# Swaps in a minibinder against a ferritin-like protein

The target is a ferritin-like domain-containing protein from Acetobacteraceae.

Target sequence: MDEITKLMVEQLRDAYSAEKQALRAMPRMMKKASAQSVKDALQMHVEQTEGQVERLEKALEMLGGRPGRKVCEGMRGIIEEAQGELEEHDKGPLMDALIIAGQQRVEHYEIASYGTMVAMAKACGQKELANLLAETLAEEKQTDEKLSQLAEREVNPAALESAQQTEPANDKRGGRRSTAA

Starting minibinder: MSDDDDTDAEFDRLLDEFRRRARERGIEEAAAISEAEFVRLAARPGGYPETPAEFDRFLDALQ

Predicted complex (target, then binder):
């Protein structure tokens, strides 16, 4: 196995860990979500991610490798940070916005990873491998676009409206009023 | 933060608890559930079971 193939196997093992972590995180985010549209988007993406794990298994087999037990520390950090932010908020539109933000960071990490692997597979003349991984890359880009549209059309407007309704209460606590004149 | 408090450790605890409760009920398919199958099962009702009642509902759905 040449050095580039070994590098590809390690990149695929890293992605395998990342996908498994992302897959485990989605039902936790679904439970914290309020908007049905956010829950539905995450549920659909669970099925896609399971298929993506299977494609990685096939990709590893094509190179004579197997999934490892290595943990993708990049994805672990992204997920831990996202979960920590959710712990600081109540269910509602603001939490929905944070769920989308965290999920989009997951998607962009994967877009970078698959983009790198597709380009490397092409450079190696591994056209079947490149095409297989490009299927996942396309799915991750589509999910990211769907999440952006959901945020823009529904979730962020609701979060902004919720935050504005909260701000008037601050005036009652912090205001000093000597406007009798 | 310790490794015992991370999201992977919590997932493992929930899966182990699900398998344990499945064994107590004699639901052999659920006792042998894979991680992937557990995630898929949890995606449909909108999250992982965390309370005894939630575990019961998940196991009831498999009968």
């Amino acid at each position: 196995m040449d050095e580039i193939t070994k590098l590809m196997v390690e990149q695929l093992r890293d992605a395998y860990s990342a996908e498994k972590q992302a897959l485990r995180a989605m039902p936790r985010m679904m439970k914290k979500a309020s908007a049905q549209s956010v829950k539905d988007a995450l549920q659909m993406h669970v099925e896609q991610t399971e298929g993506q794990v299977e494609r990685l298994e096939k990709a590893l087999e094509m190179l004579g490798g197997r999934p490892g037990r290595k943990v993708c520390e990049g994805m672990r950090g992204i997920i831990e940070e996202a979960q920590g932010e959710l712990e600081e908020h109540d269910k509602g539109p603001l939490m929905d916005a944070l769920i989308i933000a965290g999920q989009q960071r997951v998607e962009h990490y994967e877009i970078a990873s698959y983009g790198t692997m597709v380009a490397m597979a092409k450079a190696c003349g591994q056209k079947e491998l490149a095409n297989l991984l490009a299927e996942t890359l396309a799915e991750e880009k589509q999910t990211d676009e769907k999440l952006s549209q959901l945020a823009e059309r529904e979730v962020n407007p609701a979060a902004l409206e919720s935050a504005q309704q909260t701000e008037p209460a601050n005036d009652k606590r912090g205001g000093r009023r000597s406007t009798a004149a | 933060m310790s490794d015992d408090d991370d999201t992977d450790a919590e997932f493992d605890r929930l899966l182990d608890e699900f398998r344990r409760r499945a064994r107590e009920r004699g639901i052999e398919e659920a006792a042998a559930i894979s991680e992937a199958e557990f995630v898929r099962l949890a995606a449909r009702p909108g999250g992982y079971p965390e309370t005894p009642a939630e575990f019961d509902r998940f196991l009831d759905a498999l009968q």

All structures and changes in binding described here are a computer model's predictions, not measurements.

## F11W/A36T/A43L

What does F11W/A36T/A43L do to the starting binder?

Predicted affinity decreases sharply, so the starting design remains the incumbent. Its F11, in helix 1, lies against target R24. In helix 2, A36 grazes target E50 and A43 meets target M30 and V46. All three swaps add bulk, which may crowd the interface, but the mutant cannot be placed reliably enough to tell.

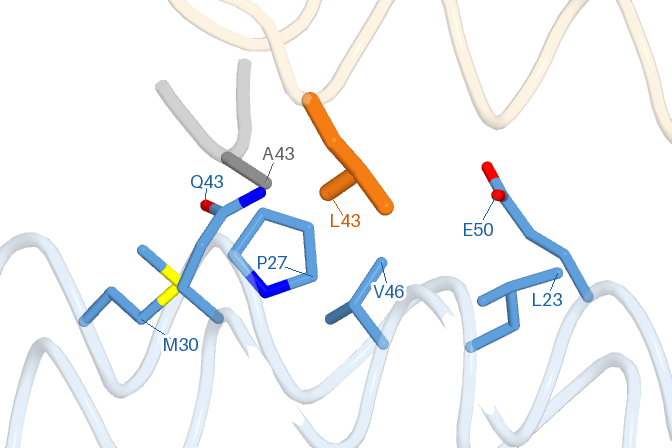
Binder A43L is shown with the old side chain gray, the new one orange and target residues, including M30 and V46, blue. Dashes in these pictures mark polar contacts in a single prediction; the text follows the consensus of the predictions, so the two can differ.

## T7D/V39L/Y48L

How does T7D/V39L/Y48L fare?

It ranks far lower and is dropped. In the incumbent, T7 touches target Q83, and V39 rests on target L23, R24 and P27. The binder's loop residue Y48 spans target R24, P27 and R28, hydrogen-bonding to the backbone of R24. Leucine has neither tyrosine's ring nor its hydroxyl, a plausible cost, though the mutant's own contacts are uncertain.

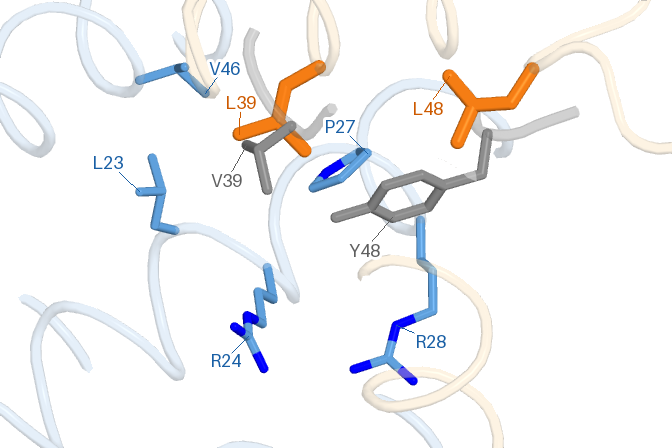
Binder V39L/Y48L appears beside target L23, R24, P27 and R28.

## D6Y/T7Y/A42V

What follows from D6Y/T7Y/A42V?

Computed binding goes down, and the incumbent stays. In the binder's opening loop, D6 sits near the like-charged target E80 and T7 meets target Q83, while A42 in helix 2 leans on target P27. Any relief from removing the charge may be outweighed by the larger side chains, but there is no dependable model of the complex to check.

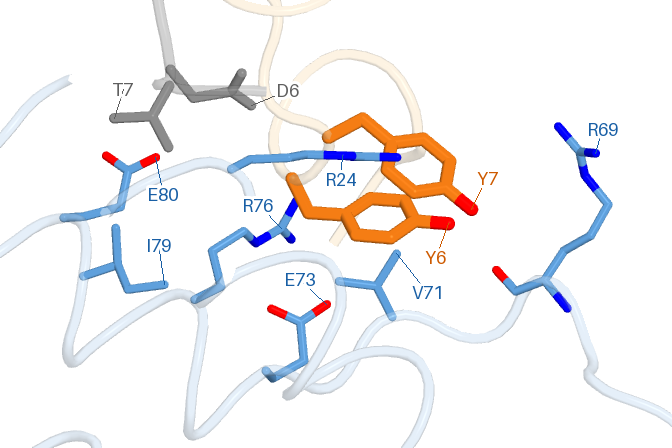
Binder D6Y/T7Y is overlaid on the earlier pose, near target V71, R76 and E80.

## D6Y/V39R/R44S

And if D6Y comes with V39R/R44S?

This mutant is predicted to bind much more weakly and is set aside. Besides removing the acid near target E80, it gives up the salt bridge from binder R44 to target E47. It also puts a long, charged side chain where binder V39 meets the nonpolar target L23 and P27. That looks like a poor match, although the new binding geometry is unresolved.

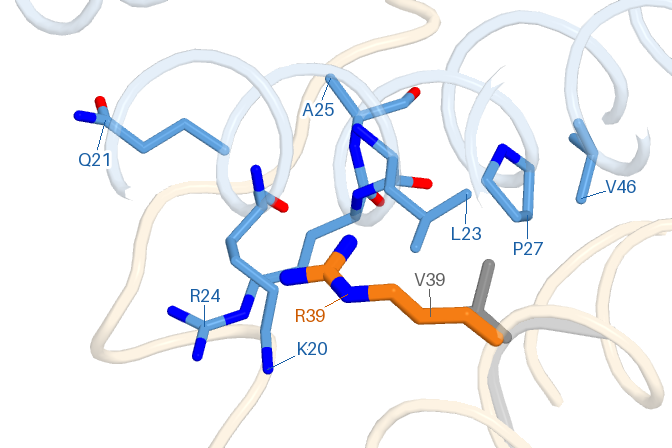
Binder V39R is laid onto the earlier pose among target L23, R24 and P27.

## F11W/R44G

Where does F11W/R44G rank?

It ranks far below the incumbent, which is kept. Tryptophan enlarges the ring facing target R24, while glycine cannot pair with target E47 and may loosen helix 2. Either swap could be responsible, and the model offers no trustworthy placement.

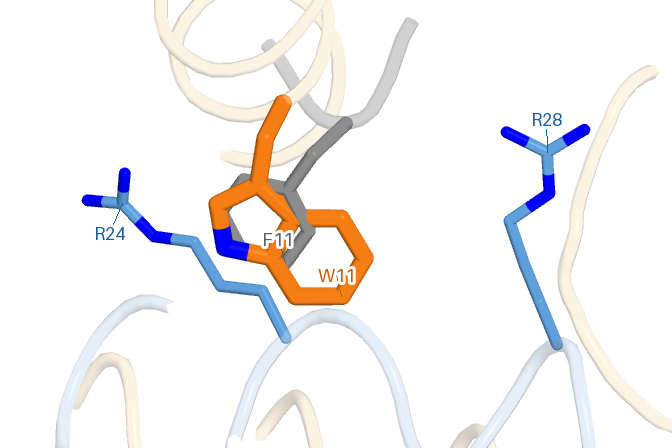
Binder F11W is drawn with target R24 and R28.

## M1A/E54P

How does the binder respond to M1A/E54P?

Its predicted affinity falls steeply, and neither swap is retained. Binder M1 only brushes target E80, whereas E54 in helix 3 forms a salt bridge with target K31. Proline removes that charge and tends to break helices, making it the likelier cause, though how this mutant would sit is unclear.

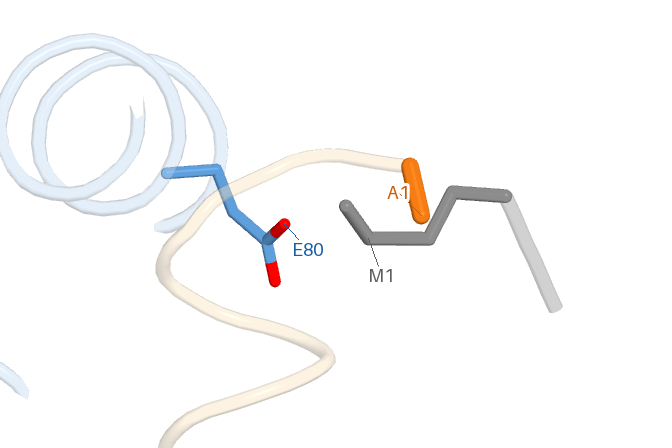
Binder M1A is superimposed on the earlier pose beside target E80.

## E28P/E29G/P45L

What happens with E28P/E29G/P45L?

The mutant is predicted to bind much more tightly and becomes the incumbent. The contacts do not explain why: none of these positions steadily touches the target before or after, and binder E50 even loses its salt bridge to target K31. Proline and glycine may suit the loop before helix 2, or leucine at 45 may steady that helix. The effects of the swaps cannot be separated.

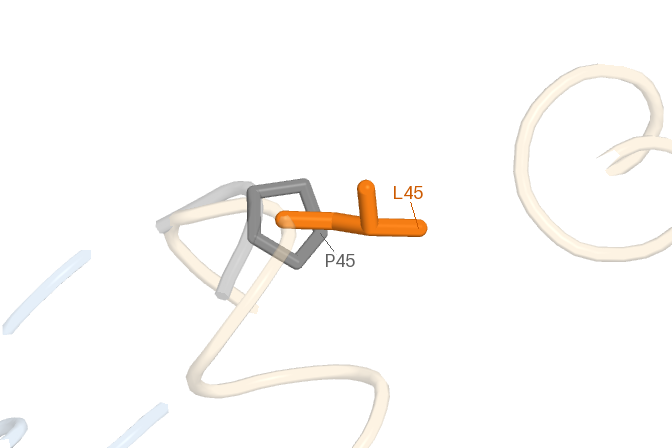
Binder P45L is shown with no target residue near enough to draw.

## D4Y/A42I/Y48E

What does D4Y/A42I/Y48E do to the new incumbent?

Computed binding goes down a long way, so the mutant is discarded. Binder D4 has no lasting target contact, but A42 and Y48 both rest on target P27. A branched side chain at 42 and an acid at 48 may fit that nonpolar ring poorly, although no convincing bound arrangement emerges.

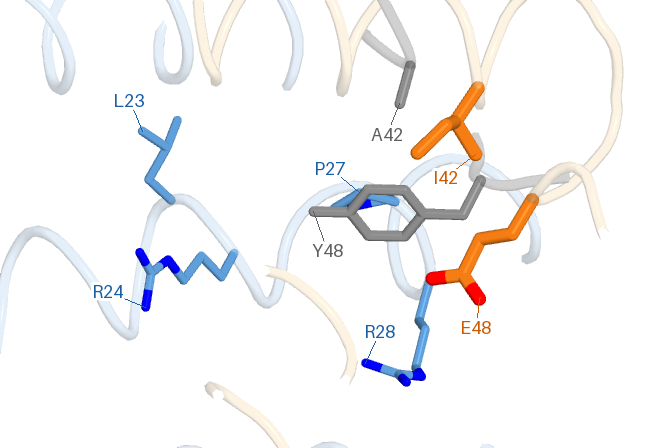
Binder A42I/Y48E is pictured with target L23, R24, P27 and R28.

## F11V/A42F/E54K

How does F11V/A42F/E54K compare?

It ranks much lower, leaving the incumbent in place. The swaps remove the ring against target R24, add a ring beside target P27, and turn the acidic partner of target K31 into a like charge. Each could hurt, but the mutant's position is too uncertain to say which does.

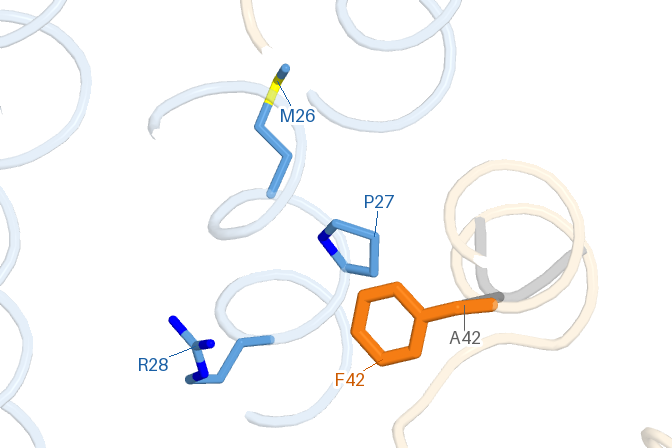
Binder A42F is placed on the earlier pose near target M26, P27 and R28.

## F11S/E54R

What is the effect of F11S/E54R?

Predicted affinity decreases greatly, and the pair is rejected. Serine offers target R24 little of phenylalanine's broad surface, and arginine would probably repel target K31, which binder E54 attracts. Both are inferences, since the new contacts cannot be assigned reliably.

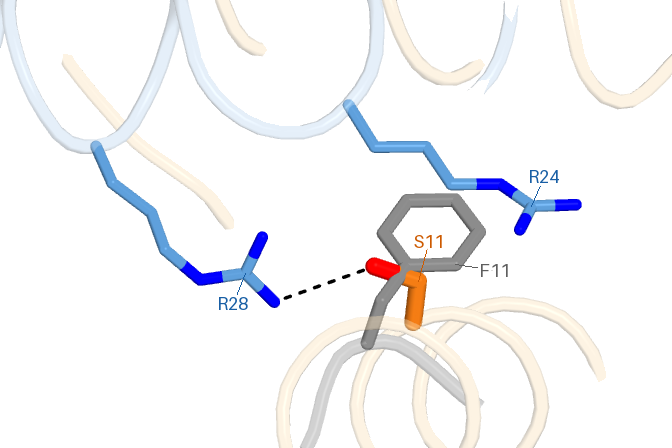
Binder F11S appears alongside target R24 and R28.

## F11L/Y48P

Which way does F11L/Y48P move computed binding?

It goes sharply down, and the incumbent holds. Binder L11 still touches target R24. P48 lies on target P27, R28 and K31 and keeps the backbone hydrogen bond to K31, but loses tyrosine's packing and hydrogen bond with R24. Binder D8, D12 and E35 gain contacts with that arginine, yet these apparently cannot make up for one or both aromatic residues.

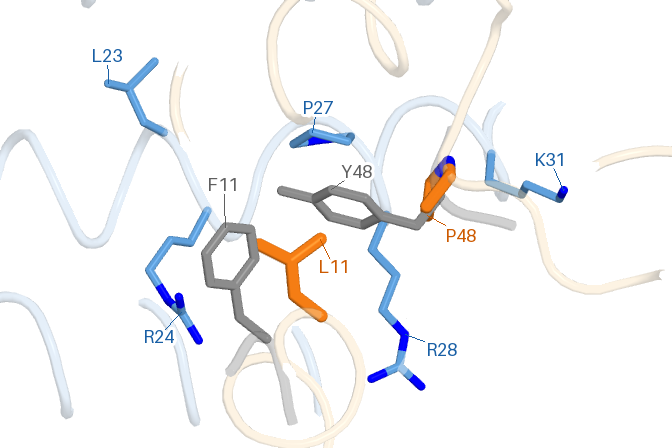
Binder F11L/Y48P is displayed with target R24, P27, R28 and K31.

## G46F/Y48V/E54Q

What comes of G46F/Y48V/E54Q?

The mutant is predicted to bind far more weakly and is not carried forward. In the loop after helix 2, G46F trades a backbone hydrogen bond with target K31 for packing against target M30, K39 and Q43. Binder V48 retains only target P27, and Q54 makes a hydrogen bond to target K31 in place of a salt bridge. These losses seem to outweigh new contacts from binder E10 to target R28 and from binder A43 to target M30 and Q43.

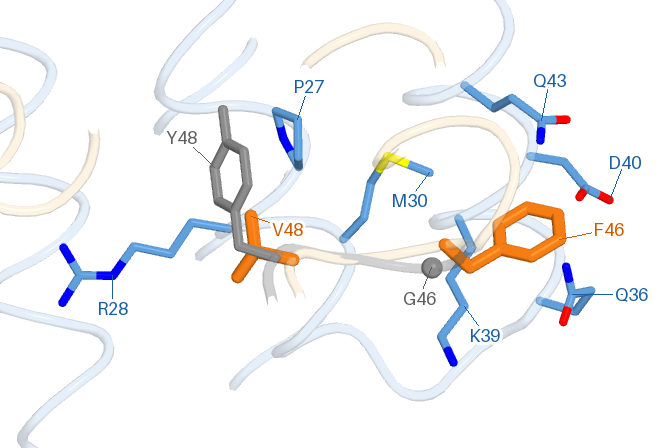
Binder G46F/Y48V is shown near target P27, M30, K39 and Q43.

## A43R/Y48F

Does A43R/Y48F change the ranking?

It ranks far lower, so the incumbent continues. Binder A43 sits against target V46, a nonpolar neighbour that may not accommodate arginine. F48 keeps the ring but lacks a hydroxyl to offer the backbone of target R24. With both changed and no firm picture of the complex, the hydroxyl's own worth remains open.

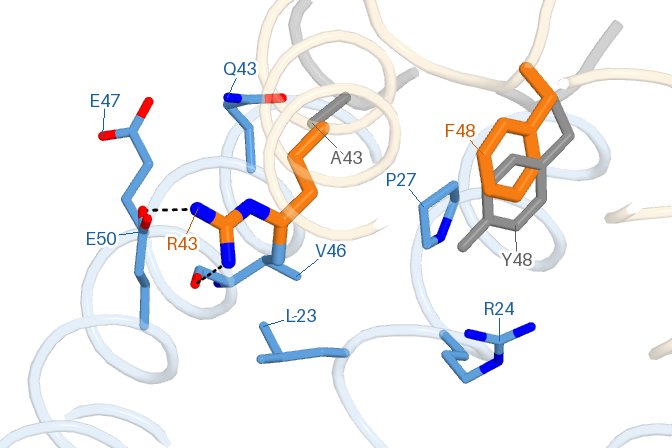
Binder A43R/Y48F is drawn among target R24, P27, Q43 and V46.

## D4Y/G46Y

What do the two tyrosines of D4Y/G46Y do?

Predicted affinity increases, and this mutant becomes the incumbent. Where binder D4 has no steady partner, Y4 lies against K70 and V71 in a target loop. Binder Y46 keeps glycine's backbone hydrogen bond with target K31, rests on target K39 and Q43, and hydrogen-bonds to target Q36 and D40. Meanwhile, binder A43 picks up target M30 and Q43, and V39 lets go of target P27.

Tyrosine plausibly suits position 46 because its ring covers long side chains while its hydroxyl reaches polar groups. Neither swap is tested alone, however. D4Y and a ring at 46 each appear in a lower-ranked mutant too, both of which lack Y48.

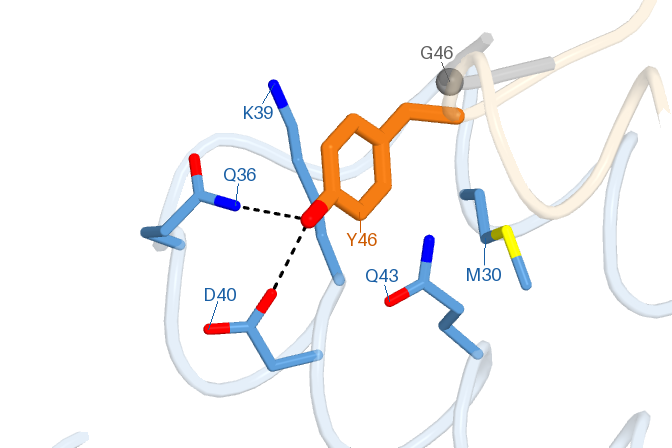
Binder G46Y is pictured with target Q36, K39, D40 and Q43.

## D6K/E50K

How do the charge reversals D6K/E50K play out?

Computed binding drops heavily, and the incumbent stands. By now binder D6 forms a salt bridge with target R24 and touches target V71, and K6 does neither. Binder E50 leans on target K31, which K50 only skims. Repulsion from these basic target residues is a likely cause, and added packing by binder V39 and Y46 does not compensate.

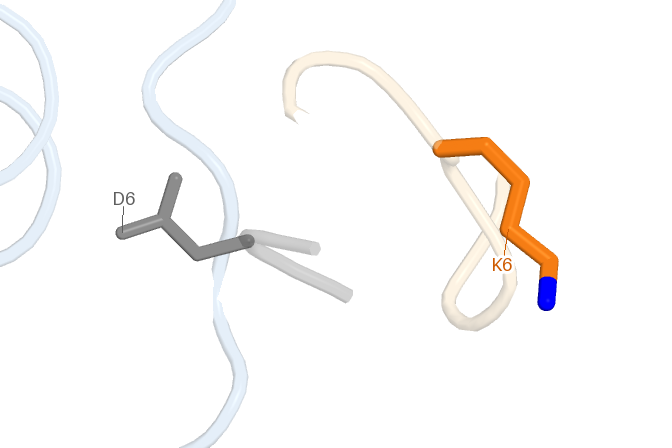
Binder D6K is shown with the old binder laid onto the new pose and no target residue close enough to draw.

## D4Y/E28P/E29G/P45L/G46Y

The best design overall carries these swaps. It ranks far higher than the start, and its interface is predicted with confidence.

Final sequence: MSDYDDTDAEFDRLLDEFRRRARERGIPGAAAISEAEFVRLAARLYGYPETPAEFDRFLDALQ

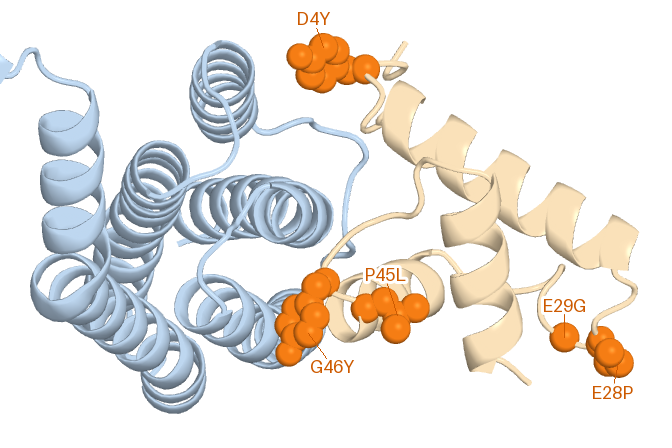
The final complex has the target in pale blue, the binder in pale orange and the side chains changed by D4Y/E28P/E29G/P45L/G46Y as orange spheres.

## What does this target want from a binder?

The predictions favor aromatic and acidic side chains around the target's basic R24, R28 and K31. The binder supplies rings at F11 and Y48, and salt bridges from D6, D8, E35 and E54. Along helix 2, they favor compact nonpolar residues, with V39 on target L23, A42 on target P27 and A43 on target M30 and V46, while binder R40 pairs with target E50. Tyrosines at binder 4 and 46 extend the interface, and P28, G29 and L45 are favored as a set without steady target contact.

Because every mutant combines swaps, the warnings for single positions are inferences. The predictions argue against replacing binder F11 or Y48, enlarging 39, 42 or 43, stripping R44, putting proline at 54, or placing positive charge at 6, 50 or 54.